Some protein surfaces offer a binder one kind of chemistry. This one offers several at once, packed close together: two leucines on neighbouring strands, a tyrosine and a lysine on a helix, and loops that carry acidic side chains and exposed backbone. A binder has to put grease against grease and charge against opposite charge, all within a few residues of each other. The target is a TH1 domain-containing protein from a eukaryote, and the binder is a nanobody, a small single-domain antibody that reaches its target mostly through three loops, CDR1, CDR2 and CDR3. Nothing here has been tested at the bench: the structures and the effects on binding are all a model's predictions.

Target: MPIEENSENDAQNDESTDQVNATSKGDHINVLSHPSLMKIMNKQGDQLVLFADKVLKFTGSGKIKCRILLITDFAVYIVDPDTGSLKRRIALAALDKICVSELNDNFFAVVIPTEYDLLMASTRKNEILYAIKTASDYELEVVSSNRFEYNAASDLVKEIEFEEVEGGIKTRILRK

Starting nanobody: EVQLVESGGGLVQAGGSLRLSCVASGIFFSLLRLAWYRQPPGNERDWVATIKRARTEYADSVKGRFTVSRDNAKNTLYLQMNSLEPEDTATYYCWDKDGDIWGQGTLVTVSS

Here is the predicted structure of the unmutated complex.
């Protein structure tokens, strides 16, 4: 019989070594095709990808950066999409709450009391919120307000304000 | 985008058993915070049981008689109902708490 039994070397045992299974509906960038992301998750032992896509991140210095937001069964990761370098890993257990406006904008903030907060924007905002809430072991609070503060960096508090205007939503970010 | 579809309801004699199923589509099933509720005719929806990962909780009225479980390979939540009583007659719903998503319900009628 010329057909080899395709038992991929006992490398099938590698499927039991906590390799990340990165296929999911929330994976909009095909994490398996990104060696840097696979390395990050394998190092931590994460097994599931609940969300992965590019988002806008608003830095403490006032810049807007494109980042990969990766949500797993254990953590939220911020990754540079051009270099693949890990910018931040936040354990799901470290999240305090998520802040959003009362309007239909794309902004959300993730509050991390032990470090500093993340202000981001995405057209997939509702999917992201659901992924974070589902992944968290406890019921993560989502707070709605058209004005909320966040710690944009150590010793840097900012406030974001949302106002419904003709033609859309006006957003202002102010240093406090 | 999570959808929940219940099945397994029907008519059963008091003292009998039924197993309800709730098939979920969408996001990773094993992480969902899921619950069973029931609505007796003409009454409000009552909590029955909750499952999150390996943790389960039950309403006092069903402890020892009902068991909630899940099969992650089939994306299915189960409610095994034993020693059924006429008071268990209700429409049974599954619920994804984090998404606030309900199934359409399945009717259980327990005759004496």
């Amino acid at each position: 019989m010329p057909i080899e039994e395709n038992s991929e070397n006992d490398a099938q045992n590698d499927e039991s070594t906590d390799q990340v299974n990165a296929t999911s509906k929330g994976d909009h960038i095909n994490v398996l095709s990104h060696p840097s992301l696979m390395k990050i998750m394998n190092k931590q032992g994460d097994q599931l990808v609940l969300f992965a896509d590019k988002v806008l991140k608003f830095t403490g210095s006032g810049k807007i950066k494109c980042r990969i937001l990766l949500i797993t069964d254990f953590a939220v990761y911020i990754v540079d999409p051009d270099t693949g370098s890990l910018k931040r890993r936040i354990a799901l257990a470290a999240l305090d709450k998520i802040c959003v406006s009362e309007l239909n904008d794309n902004f959300f903030a993730v509050v991390i009391p032990t470090e500093y907060d993340l202000l981001m924007a995405s057209t997939r905002k509702n999917e992201i919120l659901y992924a974070i809430k589902t992944a968290s072991d406890y019921e993560l609070e989502v707070v709605s307000s058209n004005r909320f503060e966040y710690n944009a960096a150590s010793d840097l508090v900012k406030e974001i304000e949302f106002e419904e205007v003709e033609g859309g939503i006006k957003t202002r970010i102010l240093r406090k | 985008e999570v959808q929940l579809v219940e099945s397994g309801g029907g008519l059963v004699q008091a003292g009998g058993s039924l197993r309800l199923s709730c098939v979920a589509s969408g996001i990773f099933f094993s992480l969902l915070r899921l619950a069973w509720y029931r609505q007796p005719p003409g009454n409000e929806r009552d909590w029955v049981a909750t499952i999150k990962r390996a943790r389960t909780e039950y309403a006092d009225s069903v402890k020892g008689r009902f068991t909630v479980s899940r099969d992650n390979a089939k994306n299915t939540l189960y409610l095994q109902m034993n020693s059924l009583e006429p008071e268990d007659t209700a429409t049974y719903y599954c619920w994804d708490k984090d998404g606030d998503i309900w199934g359409q319900g399945t009717l259980v009628t327990v005759s004496s």

Residues are numbered straight along each chain, so the nanobody numbers don't follow an antibody scheme.

In the starting model, CDR1 lays F28 and L31 against the target's L48 and L50, while R33 hydrogen-bonds to backbone in the target's 136–138 loop. From CDR2, K52 reaches the backbone of T134 and S136, and R53 pairs with D137. In CDR3, D96 hydrogen-bonds to the target's Y130, K97 pairs with E139, and D98 sits against Y130 and K133. Each step below changes the running best, and a swap is kept only if the prediction improves.

The first step is D to E at position 96, in CDR3. It is worth a look, because it is predicted to impair binding, so the starting design remains the running best. The new E96 still hydrogen-bonds to the target's Y130 and rests against it, just as D96 did. But the whole pose shifts, and the binder's R33 loses its contact with the target's E139. The charge is unchanged, so the likeliest culprit is the extra length of glutamate in a tight spot.

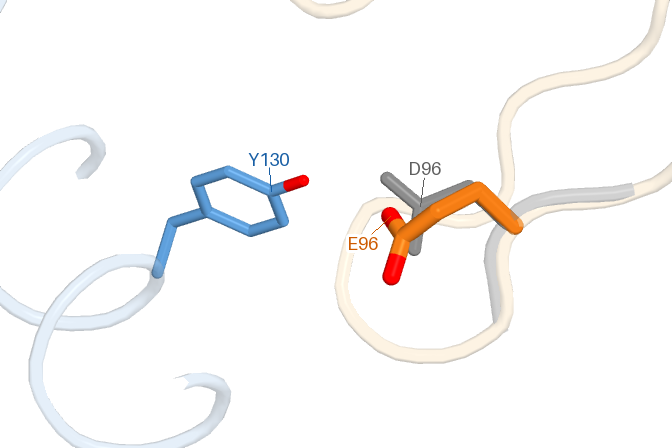
D96E, with the old binder laid onto the new pose: old side chain gray, new one orange, and the target's Y130 blue. In every panel, a dashed line is a polar contact in that particular model; the text counts only contacts that most of the models share.

Next, F to G at position 28, in CDR1: no change in predicted binding, and the running best stays put. F28 lies against the target's S24, L48, V49 and L50. Glycine has no side chain to replace it, and only faint contact with L48, L50 and T134 remains. The pose moves too, costing R33 its contact with E139 and K52 its hydrogen bond to the backbone of S136. On contacts alone this should hurt, and they don't explain why it doesn't.

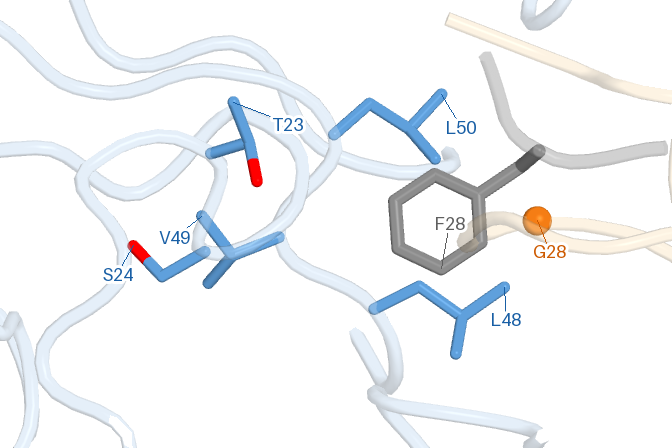
F28G, with the target's S24, L48, V49 and L50 among the residues drawn.

The third step is S to R at position 30, also in CDR1. It is a predicted gain for binding, and R30 is carried forward into a new running best. S30 had no lasting contact with the target, whereas R30 forms a salt bridge with the target's D73. The pose shifts as well: F28 now reaches Y130, while K52 gives up its hydrogen bond to the backbone of S136. A positive charge placed near an unpaired acid is the probable reason for the improvement.

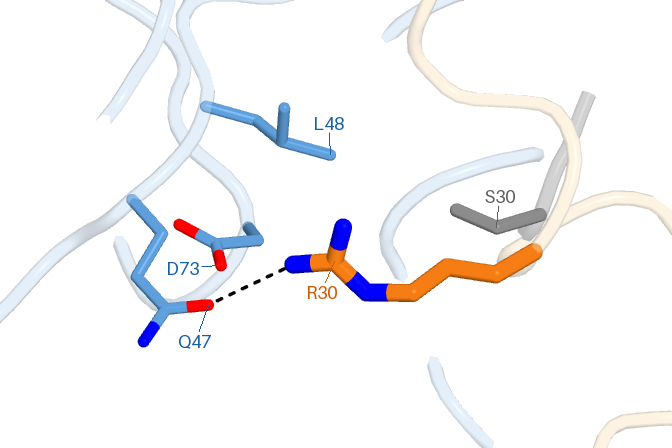
S30R, with the target's Q47, L48 and D73 drawn.

Then comes R to S at position 53, in CDR2. The model expects it to leave the nanobody an equally good binder, and R53 stays in the running best. R53 was in a salt bridge with the target's D137, and S53 touches nothing steadily. Losing a charge pair at no predicted cost suggests that this one contributes little in this version of the design.

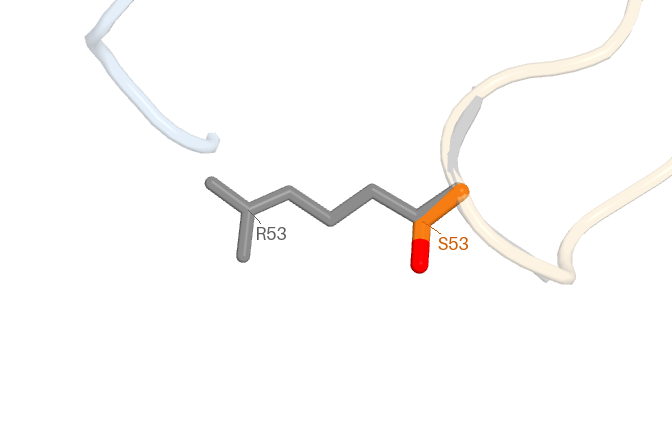
R53S, with the old binder laid onto the new pose; no target residue is close enough to be drawn.

K to N at position 52, nearby in CDR2, is worth a look, because it isn't predicted to move binding. The running best keeps its lysine. At this stage K52 makes only light contact with the target's D137, and N52 makes no lasting contact at all. There was little here to lose, which probably accounts for the flat result.

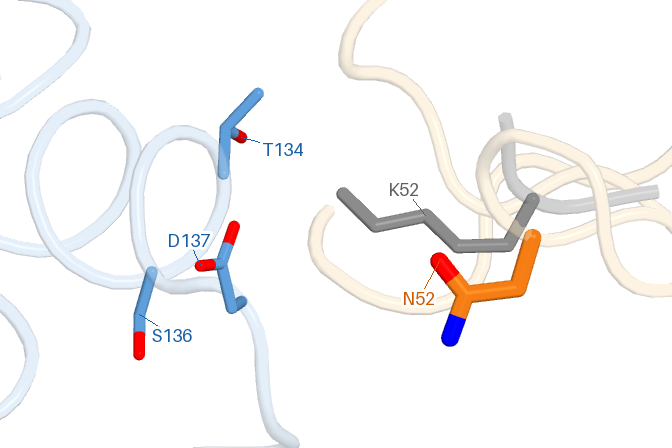
K52N, with the target's T134, S136 and D137 drawn.

D to W at position 98, in CDR3: a much worse binder, by prediction, so D98 stays. The aspartate sits against the target's Y130 and K133, and its own backbone hydrogen-bonds to K133. W98 covers more, touching Y130, K133 and E139, but that hydrogen bond goes. Elsewhere, K52 and R55 gain contacts around S136 and D137, while V2 comes away from Y130 and R33 loses hydrogen bonds to the backbone of K133 and S136. A likely reason is that tryptophan, though large, has no negative charge to offer the lysine.

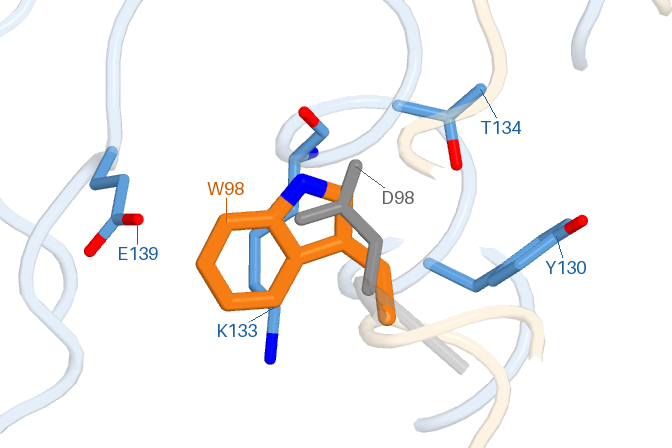
D98W, with the target's Y130, K133, T134 and E139 drawn.

Back in CDR1, F to I at position 28 is a predicted loss for binding, and the running best is unchanged. With R30 in place, F28 touches the target's L50, Y130 and T134. Isoleucine keeps only L50. It is greasy but smaller and not aromatic, so the lost reach may matter. Still, glycine at this position cost nothing in the earlier pose, so that reading is tentative.

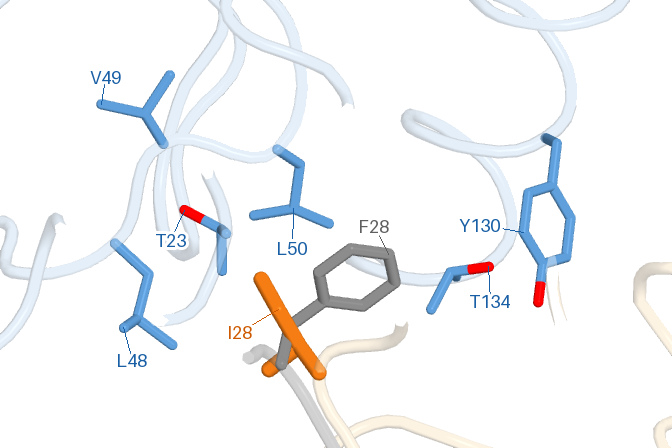
F28I, with the target's L48, L50, Y130 and T134 among the residues drawn.

F to P at the same position is also expected to leave the nanobody a weaker binder, so F28 holds its place. P28 sits against the target's L48 and L50 but no longer meets Y130 or T134. Its neighbour I27 partly fills in, leaving S24 to touch L50, Y130 and A131. The contacts are rearranged more than they are lost, and they don't settle why the prediction drops.

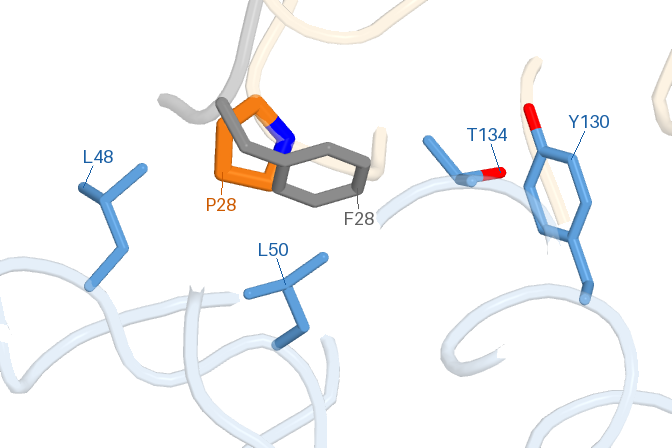
F28P, with the target's L48, L50, Y130 and T134 drawn.

L to I at position 32, deeper in CDR1, is worth a look, because it is predicted to impair binding badly. The running best keeps L32. This leucine only grazes the target's Y130 and T134, and I32 grazes Y130 alone. The pose shifts, yet so small a change in contact doesn't explain so large a drop. All the two side chains differ in is shape, since both are greasy and equal in size.

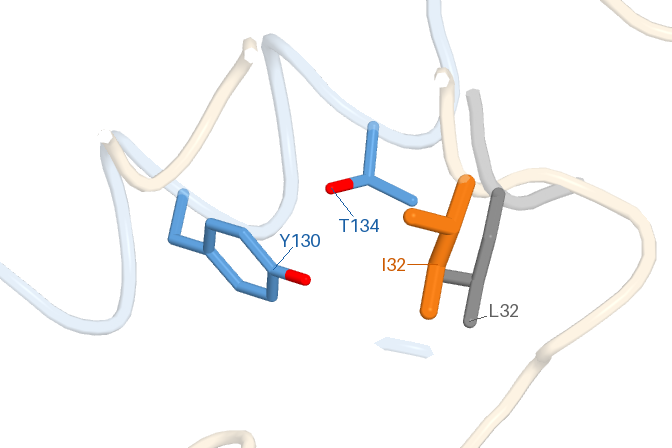
L32I, with the target's Y130 and T134 drawn.

I to N at position 27, at the start of CDR1: a better binder, the model predicts, and N27 joins R30 in the running best. I27 lay against the target's T23 and S24, two small polar residues in a loop. N27 touches them more lightly, along with A22 and L48. The contact is thinner, so the gain isn't about coverage. A polar side chain probably suits these polar neighbours better than a greasy one.

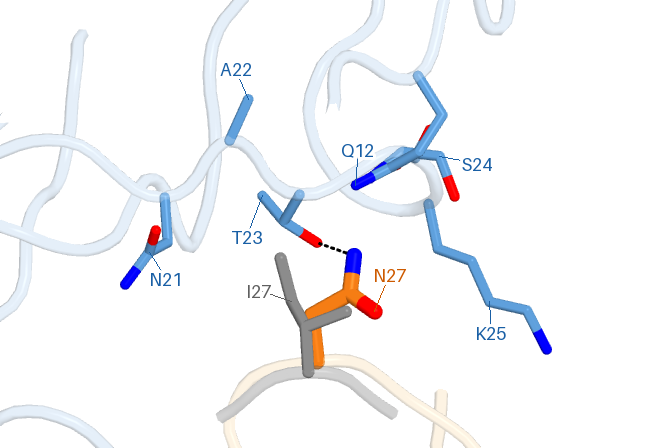
I27N, with the target's A22, T23 and S24 among the residues drawn.

At the far end of CDR3, I to W at position 101 is another predicted gain for binding, and W101 is carried forward. I101 merely brushed the target's Y130, but W101 lies firmly against it. CDR2 draws closer as well: K52 hydrogen-bonds to the backbone of T134 and rests on D137, and R53 hydrogen-bonds to the backbone of A135. A large aromatic side chain beside a tyrosine is a natural match, and that probably drives much of the improvement.

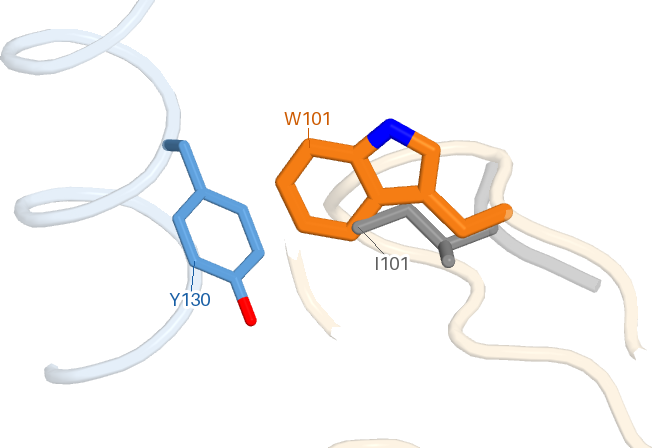
I101W, with the target's Y130 drawn.

R to K at position 55, in CDR2, is predicted to leave the nanobody a weaker binder, so the arginine remains in the running best. R55 does two jobs at the target's D137: a salt bridge with its side chain and a hydrogen bond to its backbone. K55 does neither, and R33 and R53 also lose contacts with D137. Lysine is just as positive, so charge alone doesn't seem to be enough here.

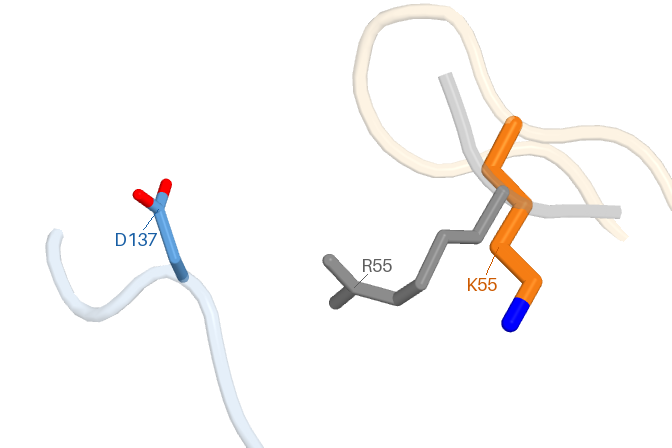
R55K, with the target's D137 drawn.

D to E at position 98 is worth a look, because the model doesn't expect it to move binding. It is not carried forward. E98 still sits against the target's Y130 and K133, but it trades the backbone hydrogen bond to K133 for a salt bridge with that lysine's side chain. K97 loses some of its contact with E139. Either way an acid faces the lysine, which may be why the two come out level.

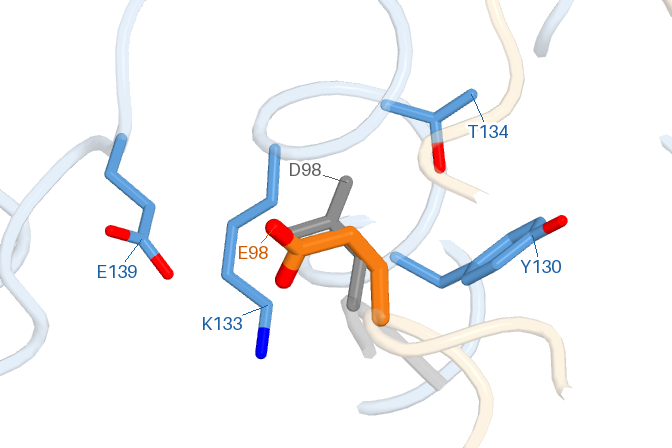
D98E, with the target's Y130, K133, T134 and E139 drawn.

D to G at position 96: a far worse binder, by prediction, and D96 stays. The aspartate hydrogen-bonds to the target's Y130 and rests against it. Glycine has no side chain to do either, and the model can no longer place the nanobody on the target with any confidence. Losing that polar anchor is the likely cause.

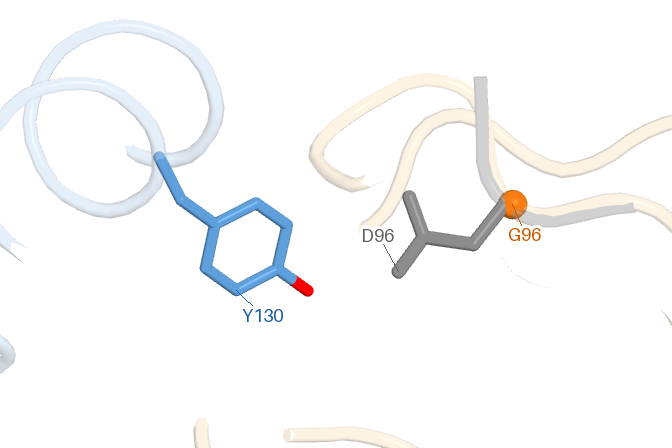
D96G, with the variant laid onto the earlier design's pose and the target's Y130 drawn.

One residue along, K to D at position 97 is a large predicted loss for binding, and the running best keeps its lysine. K97 forms a salt bridge with the target's E139. D97 puts a negative charge close to that same glutamate, and R33 loses its hydrogen bond to the backbone of S136. Attraction has become repulsion, which is probably reason enough.

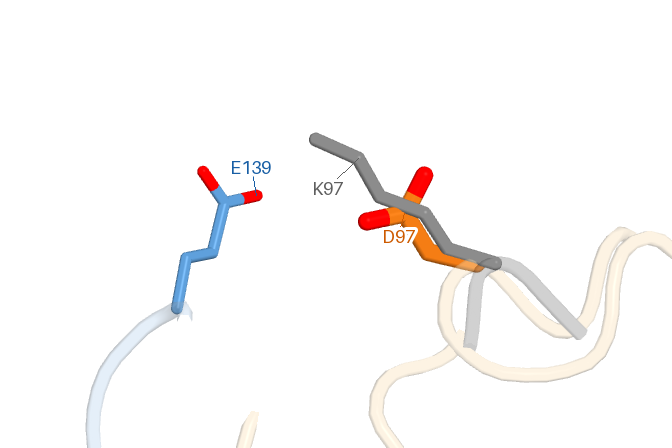
K97D, with the target's E139 drawn.

The next step makes three swaps together: F to L at position 28, A to E at position 54 and D to E at position 98. The trio is predicted to leave the nanobody a stronger binder, and all three are carried forward. L28 touches the target's S24, L48 and L50, where F28 had been meeting S24 and L50. Position 54, in CDR2, has no steady contact before or after. E98 again swaps a backbone hydrogen bond to K133 for a salt bridge with it, and R33 loses its hydrogen bond to the backbone of S136. E98 on its own had made no difference, so the gain probably involves L28, E54 or the combination, but nothing here separates them.

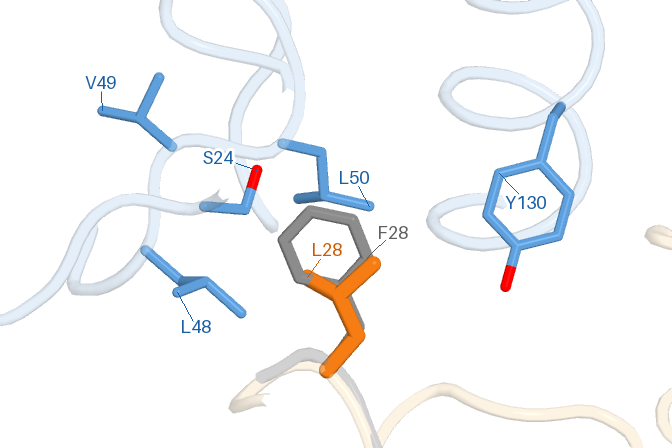
F28L, from the step that also carries A54E and D98E, with the target's S24, L48, L50 and Y130 among the residues drawn.

L to F at position 32 is worth a look, because it is predicted to impair binding severely. L32 stays in the running best. Phenylalanine actually gains contact, lying against the target's T134 where leucine only grazed Y130 and T134, and R30 now touches L48. More contact with a much poorer prediction means that the contacts don't explain the result, just as they didn't for isoleucine.

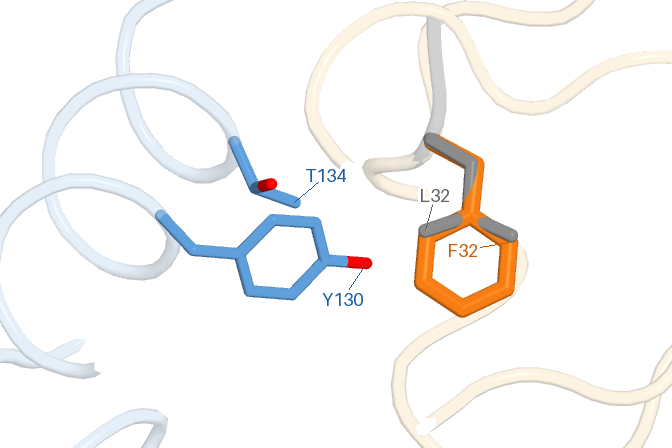
L32F, with the target's Y130 and T134 drawn.

R to S at position 55: a worse binder, the model predicts, and R55 is kept. As with lysine, the salt bridge to the target's D137 and the hydrogen bond to its backbone both vanish, and S55 puts nothing steady in their place. L31 also loses its contact with D73. Serine is short and uncharged, so it probably can't replace what arginine does here.

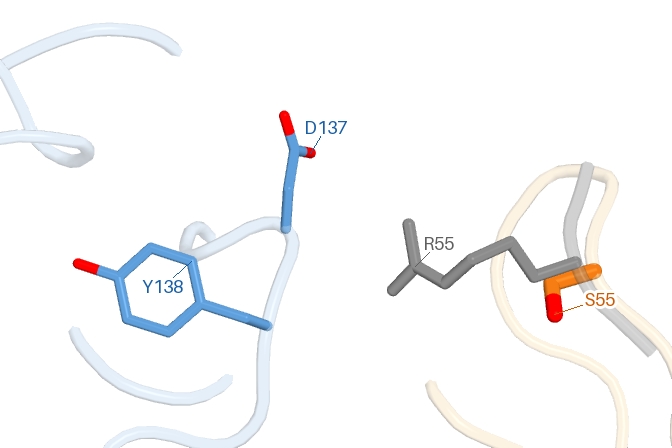
R55S, with the target's D137 and Y138 drawn.

The overall best is therefore the design that came out of the triple swap. It differs from the start at six positions (I27N, F28L, S30R, A54E, D98E and I101W), and it is predicted to bind far better than the starting nanobody.

Final nanobody: EVQLVESGGGLVQAGGSLRLSCVASGNLFRLLRLAWYRQPPGNERDWVATIKRERTEYADSVKGRFTVSRDNAKNTLYLQMNSLEPEDTATYYCWDKEGDWWGQGTLVTVSS

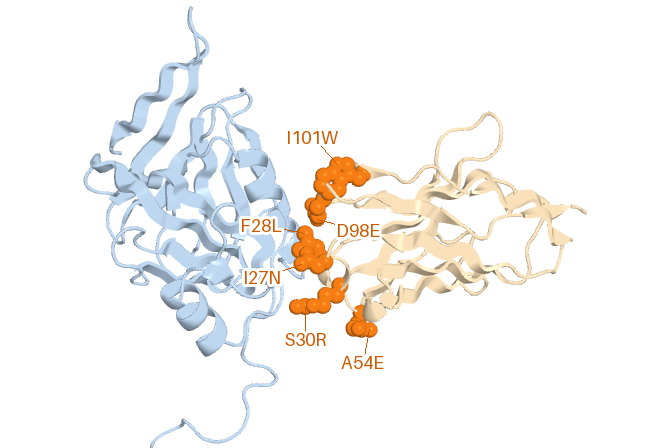
The whole final complex, with the target pale blue, the binder pale orange, and the side chains that differ from the start shown as orange spheres.

What does this target want from a binder? The predictions favor matching each patch with its own chemistry. Around the target's Y130, they favor a broad aromatic at position 101 and an aspartate at 96. Glutamate there is predicted to be worse even though it keeps the hydrogen bond, and glycine far worse. Facing K133, position 98 wants an acid. Aspartate and glutamate score alike, while tryptophan's extra surface doesn't make up for the missing charge.

The target's acidic residues call for positive partners. Arginine at 30 meets D73, and lysine at 97 meets E139, where an acid is strongly disfavored. Position 55 wants arginine in particular, because neither lysine nor serine keeps its hold on D137. Positions 52 and 53 are less certain. Removing either side chain changed nothing early on, but both gained contacts once W101 arrived and neither was tried again.

In CDR1, a polar asparagine at 27 suits the loop around T23 and S24. Position 28 faces the leucines, and its best design carries leucine, but that came with other swaps. Isoleucine and proline were predicted to be worse than phenylalanine, while glycine matched it in the earlier pose, so no simple rule about grease holds there. Position 32 should stay leucine, for reasons its contacts don't reveal.

The broader lesson is that more contact is not the same as better predicted binding. W98 and F32 both touched more of the target and fell far behind, while N27 touched it more lightly and moved ahead.